# Designing a minibinder for an Asp23/Gls24 family protein

The target is an Asp23/Gls24 family envelope stress response protein from Streptosporangiales, possibly a single domain of it.

Target sequence: MIADRALACRGVARLSGGPFGTVATYLPGQRLTGVSADERDVEIAIVATLDRPLPQTADEVRSAVADLAGDRPVHVRVDDIIVEGT

Starting binder: SYPIPVSLKIGGNILELRAIEEDGKPRLEFLRFELKSKDEKKRKEFEKIRDKIKKDFEDFFKEKQ

Structure prediction before any mutation:
Amino acid sequence: MIADRALACRGVARLSGGPFGTVATYLPGQRLTGVSADERDVEIAIVATLDRPLPQTADEVRSAVADLAGDRPVHVRVDDIIVEGT
Amino acid sequence: SYPIPVSLKIGGNILELRAIEEDGKPRLEFLRFELKSKDEKKRKEFEKIRDKIKKDFEDFFKEKQ
Repeated sequence: MIADRALACRGVARLSGGPFGTVATYLPGQRLTGVSADERDVEIAIVATLDRPLPQTADEVRSAVADLAGDRPVHVRVDDIIVEGT
Repeated sequence: SYPIPVSLKIGGNILELRAIEEDGKPRLEFLRFELKSKDEKKRKEFEKIRDKIKKDFEDFFKEKQ
């Protein structure tokens, strides 16, 4: 699943529907938070840590899900960060 | 376009930005910037994180062809 691939990337704390829940995939009988996929593209919204540069984390998520997206482009959005580190 | 929106809140301060492309050149666009905290230490911490995020995006765009 796309969501599982994104969650496995280092620097991803969780998936996010955005502050207003606008990123979701509507499937028969379910809703996948943090993934918006249609016939044209795939969008993934994440909450990231600051352990690594944000654009690097986003690019790794895009690469990790690319084969599941097929020929559709993958857009990664960082909706929030977790600053609390040591 | 290459939108990577980032939104964060620290001590009531808000930063929203996205990366876009104009004529094949990447650029940061600030969508929203609000400094609501009156605590000078929290404001400086937020500005430091803002500058780090901005620099990380600029470096990423310069190093990737």

All structures and binding outcomes here are predicted by computation rather than measured.

## Ile49→Gly

Ile49, in the binder's helix, rests against target Val83. What happens when it becomes glycine?

The design ranks lower than the starting binder, which serves as the reference until a design outperforms it. Its placement on the target is uncertain. Glycine removes a hydrophobic side chain and tends to loosen helices, and either could explain the drop.

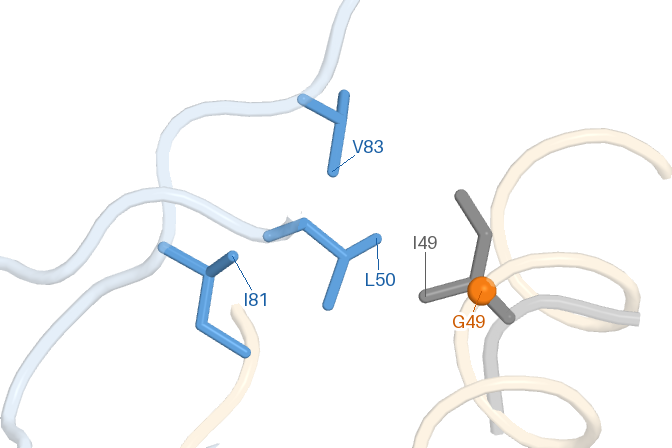
Binder Ile49→Gly near target Leu50, Ile81 and Val83, with the old side chain in gray, the new residue in orange and the target in blue. The close-ups each come from a single predicted structure, whose polar contacts are dashed; the description keeps to bonds found in a majority of the models.

## Ile49→Trp and Phe60→Ile

In the binder's helix, Ile49 meets target Val83, while Phe60 covers target Pro55, Gln56 and Asp59. How does enlarging the first and shrinking the second fare?

The pair underperforms in silico and yields no reliable complex. Tryptophan may crowd its site, or isoleucine may cover too little surface; the effects cannot be separated.

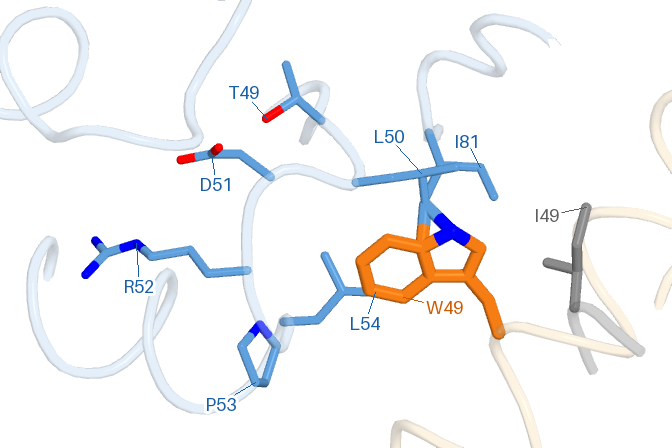
Binder Ile49→Trp beside target residues including Leu50, Leu54 and Ile81.

## Ile4→Val

Ile4, on the binder's first strand, grazes target Val76. Does trimming it to valine matter?

The ranking is about level, and the reference stays. Val4 lies against target His75. Both side chains are branched and suit strands, which probably makes the swap easy to accommodate.

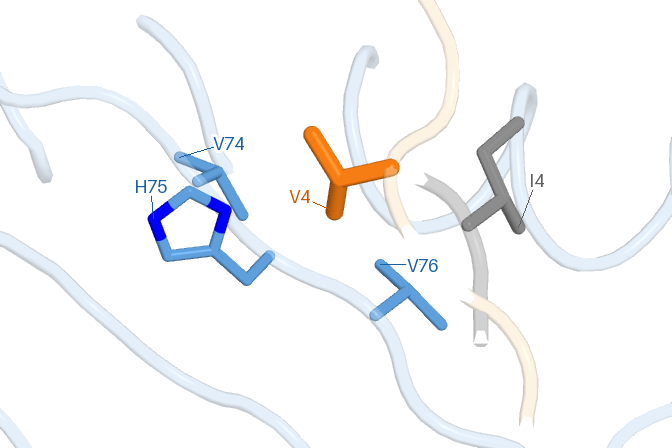
Binder Ile4→Val by target Val74, His75 and Val76, with the old binder overlaid on the new pose.

## Ile10→Lys and Phe57→Ile

The binder's strand residue Ile10 has no consistent target partner, and its helix residue Phe57 leans on target Pro55. What comes of adding a charge at one and removing the ring at the other?

This design ranks about even with the reference and is not kept. Its binding geometry is unresolved, so the tie says little about either position.

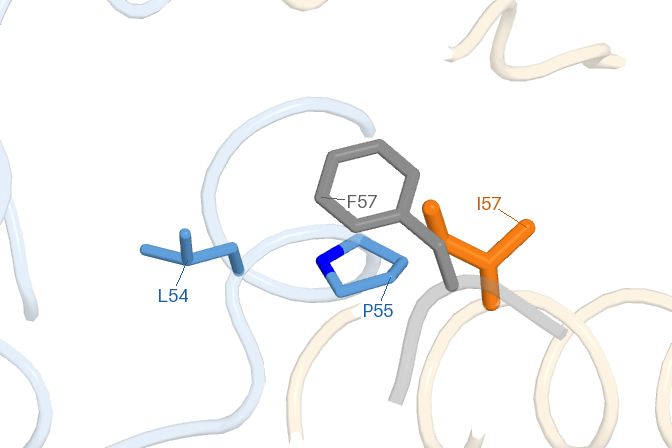
Binder Phe57→Ile next to target Leu54 and Pro55.

## Tyr2→Arg and Phe60→Leu

Binder Tyr2, on the first strand, brushes target Arg62, and binder Phe60 contacts target Pro55, Gln56 and Asp59. How does the design do with both rings replaced?

It ranks lower, with no dependable pose. Arg2 might be repelled by target Arg62, and leucine might cover the proline less well than a flat ring, but neither change is tested alone.

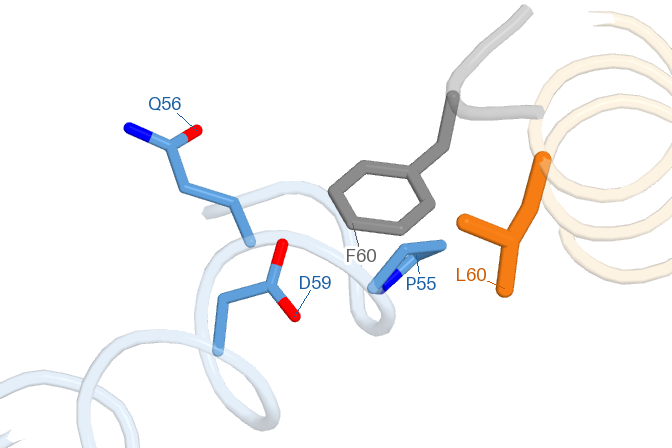
Binder Phe60→Leu with target Pro55, Gln56 and Asp59.

## Ser7→Val

Ser7, on the binder's first strand, lightly touches target Val78, Asp79 and Asp80. What does valine do here?

The ranking hardly moves, so serine stays. Val7 makes the same faint contacts, suggesting that its hydrophobic surface finds little to bury against.

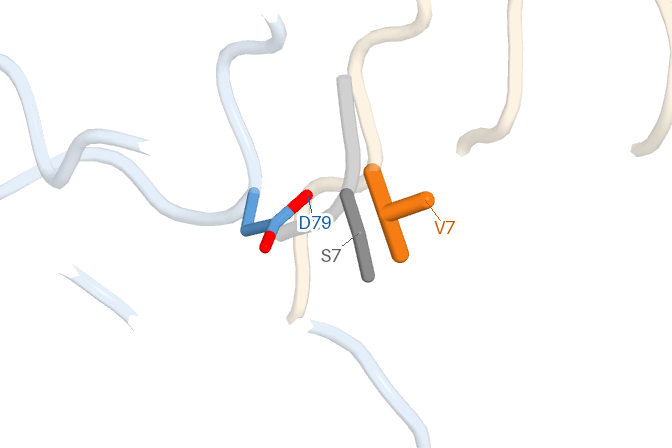
Binder Ser7→Val beside target Asp79.

## Asp56→Tyr

Asp56, in the binder's helix, sits against target Pro53 and Pro55. How does an aromatic ring compare?

Tyrosine underperforms in silico, and the binder can no longer be placed with confidence. Rings often stack well on proline, but this spot may have room only for a short side chain.

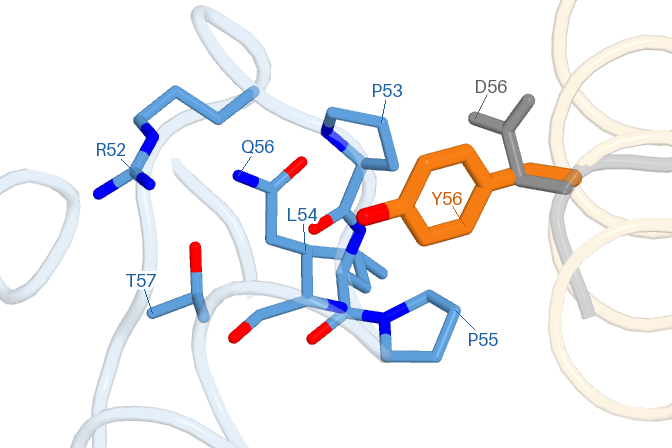
Binder Asp56→Tyr, overlaid on the reference pose, along target Arg52 to Thr57.

## Tyr2→Phe and Pro3→Glu

Early in the binder's first strand, Tyr2 skims target Arg62 and Pro3 skims target Val76. What follows from dropping the hydroxyl and replacing the proline?

The design ranks far higher and becomes the reference, carrying both changes forward. Phe2 and Glu3 keep the same light contacts, which therefore do not explain the gain. One possibility is that glutamate, with the backbone NH that proline lacks, makes the strand better suited to pairing. Phe2 could also contribute.

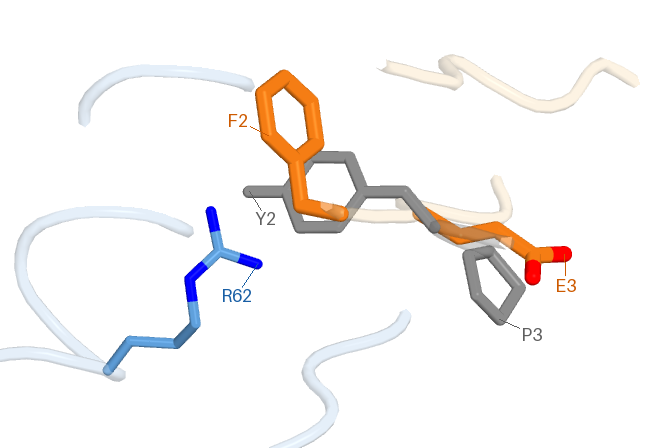
Binder Tyr2→Phe and Pro3→Glu with target Arg62.

## Phe2→Asp and Leu8→Phe

On the binder's first strand, Phe2 just reaches target Arg62, and Leu8 nestles against target Asp80 and Ile81. What if one becomes acidic and the other aromatic?

The result ranks lower than the reference. Asp2 finds no lasting partner, despite its charge, and Phe8 only grazes target Asp79. Binder Ile49 also loses target Ile81, and binder Lys52 loses target Leu50. The larger ring may disturb this end of the interface, though Asp2 may share the blame.

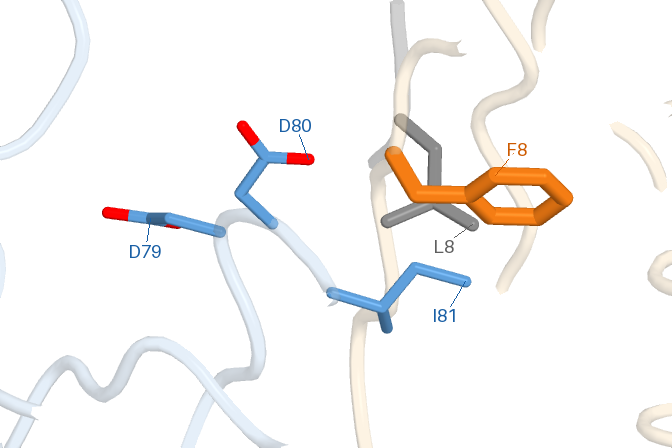
Binder Leu8→Phe near target Asp79, Asp80 and Ile81.

## Lys52→Tyr

Lys52, in the binder's helix, lies along target Leu50. How does tyrosine fare in its place?

It underperforms in silico by a wide margin, leaving no trustworthy pose. Lysine's flexible carbon chain can fit against a leucine while its charge stays in water, an arrangement a rigid ring may be unable to copy.

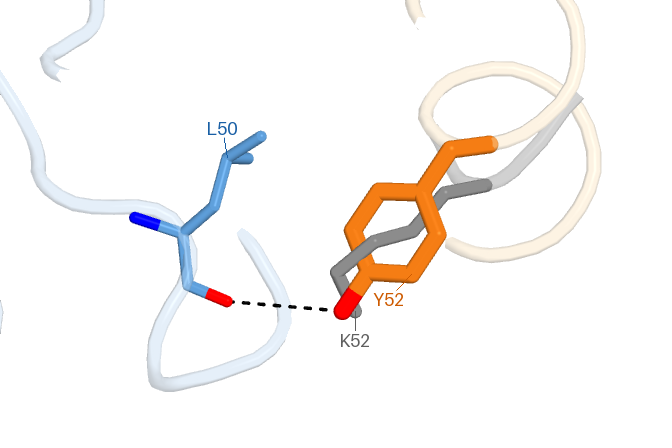
Binder Lys52→Tyr beside target Leu50.

## Ile4→Arg and Pro5→Val

In the reference's first strand, Ile4 contacts target Ala58, while Pro5 meets target Arg77 and forms a backbone hydrogen bond with target Val78. What is the effect of changing both?

The design ranks far lower, and its docking is uncertain. Valine usually suits strands, so a long, charged arginine at a hydrophobic contact is the likelier cause, although it is not isolated.

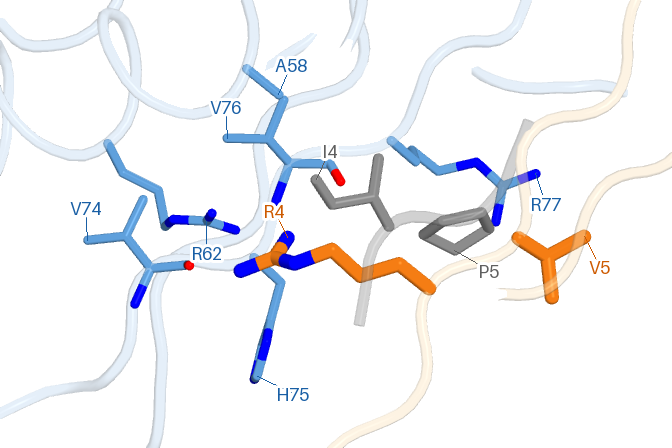
Binder Ile4→Arg and Pro5→Val, overlaid on the reference pose, near target Ala58, Arg62 and Val74 to Arg77.

## Lys52→His and Phe57→Ile

From the binder's helix, Lys52 touches target Leu50 and Phe57 touches target Pro55. How do histidine and isoleucine compare?

Together they underperform heavily in silico. Each keeps its predecessor's partner, while target Pro55 gains a contact with binder Ile4 and loses one with binder Asp56. These small shifts do not readily explain so large a fall. Phe57→Ile appeared earlier in a tie, which casts suspicion on His52, but that design had a different reference and companion change.

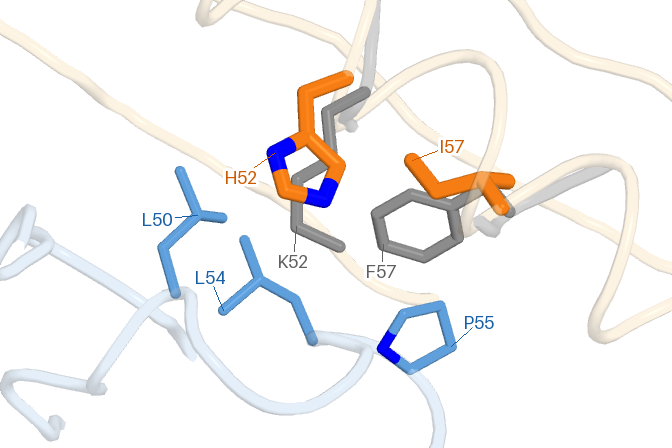
Binder Lys52→His and Phe57→Ile with target Leu50, Leu54 and Pro55.

## Ile4→Met and Asp56→Trp

Binder Ile4 meets target Ala58, and binder Asp56 meets target Pro53 and Pro55. What happens with a longer side chain on the strand and a bulkier one on the helix?

This design ranks far lower, without a credible binding pose. Since tyrosine alone at position 56 also underperforms, crowding by tryptophan is plausible. Methionine's share is unknown.

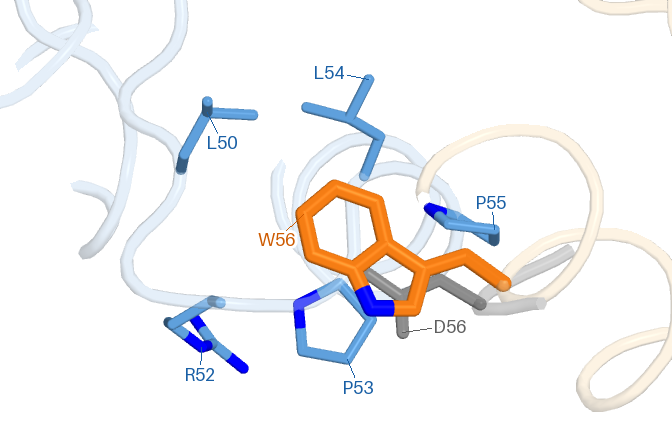
Binder Asp56→Trp near target Leu50 and Arg52 to Pro55.

## Pro5→Tyr and Gly11→Asn

Binder Pro5 rests on target Arg77 and bonds to the backbone of target Val78, whereas Gly11, in a binder loop, has no regular target contact. Where do tyrosine and asparagine leave the design?

It outperforms the reference in silico, and both changes are kept. Tyr5 retains those contacts and adds a backbone hydrogen bond with target Val76, while Asn11 stays uninvolved. Binder Phe2 now settles against target Arg62, and binder Glu3 contacts and hydrogen-bonds to target His75. The new backbone NH at position 5 probably extends strand pairing, though a contribution from the loop cannot be excluded.

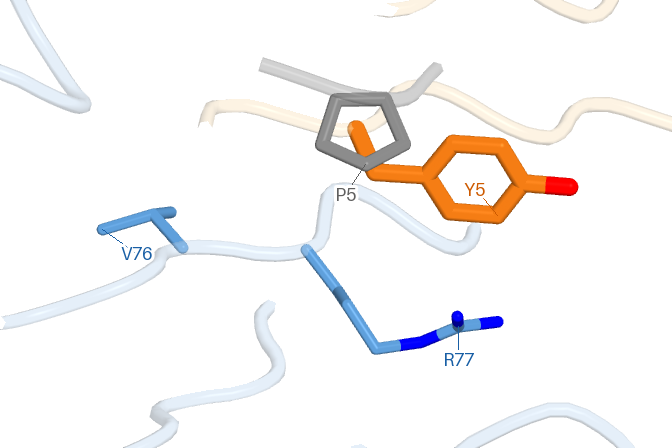
Binder Pro5→Tyr beside target Val76 and Arg77.

## Arg43→Lys

Arg43, in the binder's helix, makes no persistent contact with the target. Does exchanging one positive residue for another register?

The ranking is essentially unchanged, and arginine stays. Lys43 does not engage the target either, and presumably plays the same role in the helix.

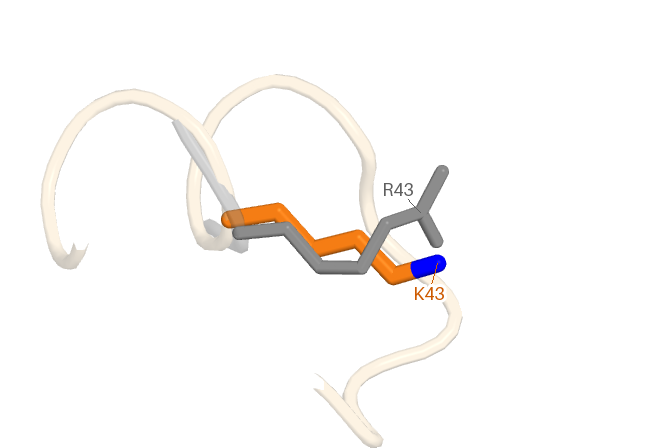
Binder Arg43→Lys, with no target residue near enough to draw.

## Ala19→Tyr

Ala19, on the binder's second strand, also lacks a steady target partner. What does a large aromatic side chain do there?

It outperforms the reference in silico by a large margin, and this design takes over. Tyr19 itself does not engage the target. Elsewhere, binder Ser1 gains a backbone hydrogen bond with target Val74, and binder Phe2 gains target Ala58 and Asp59, while binder Glu3 loses a backbone bond to target His75. The effect appears indirect: tyrosine may fill space within the binder and steady its first strand.

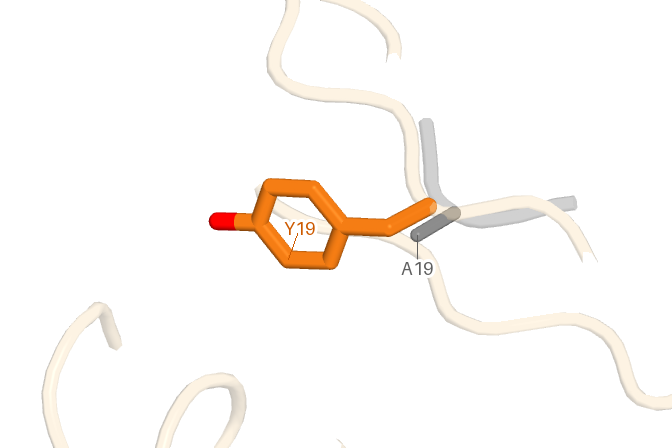
Binder Ala19→Tyr, with no target residue within drawing range.

## Ser1→Asn

Ser1, at the binder's tip, shares a backbone hydrogen bond with target Val74. Does asparagine make a difference?

The two rank about equally, so serine remains. Asn1 forms the same bond, probably because only backbone atoms are needed.

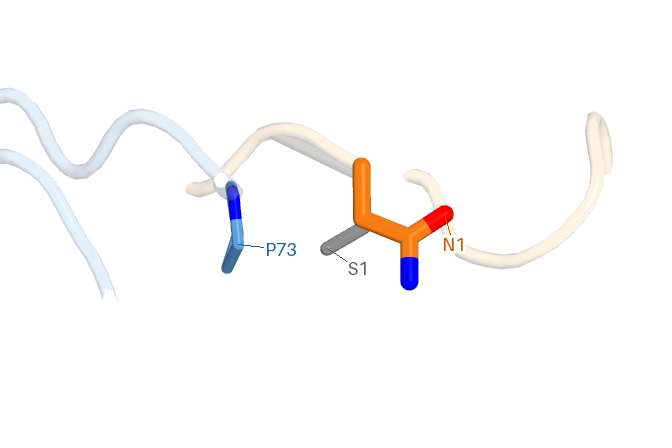
Binder Ser1→Asn near target Pro73.

## What this target wants from a binder

The best design is the one that introduces Ala19→Tyr, on top of Tyr2→Phe, Pro3→Glu, Pro5→Tyr and Gly11→Asn. It ranks far higher than the start, and its interface is predicted with confidence.

Final binder: SFEIYVSLKINGNILELRYIEEDGKPRLEFLRFELKSKDEKKRKEFEKIRDKIKKDFEDFFKEKQ

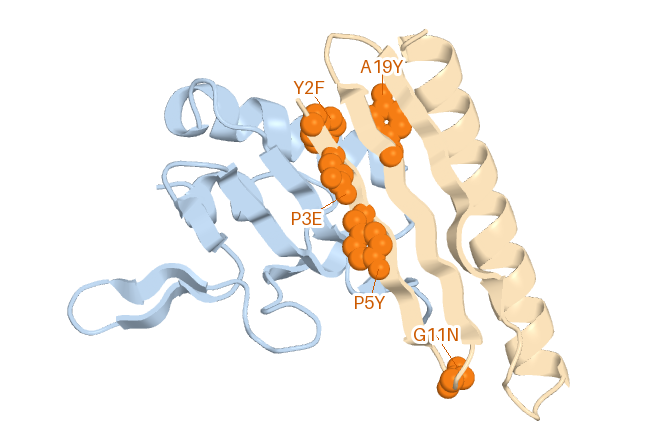
The whole final complex, with the target pale blue, the binder pale orange and side chains that differ from the start as orange spheres.

The predictions favor a binder strand that pairs with the target's, using the backbones of Ser1, Glu3, Tyr5 and Ser7 to bond with target Val74, Val76 and Val78. Designs that replace the binder's prolines with Glu3 and Tyr5 rank higher, each alongside another change. Hydrophobic side chains alternate with these positions: binder Phe2 on target Ala58, Asp59 and Arg62, Ile4 on target Pro55 and Ala58, Val6 on target Leu54 and Val78, and Leu8 and Ile10 on target Ile81.

In the binder's helix, they favor hydrophobic Ile49 and Ile53 around target Leu50, flexible Lys52 beside that leucine, and compact Asp56 with the rings of Phe57 and Phe60 around target Pro55. Away from the interface, they prefer tyrosine to alanine at binder position 19.

They argue against glycine at binder position 49 and rings at 52 or 56. With less certainty, because the changes come in pairs, they also disfavor charges at binder positions 2 and 4, extra bulk at 8 and 49, and losing the ring at 60.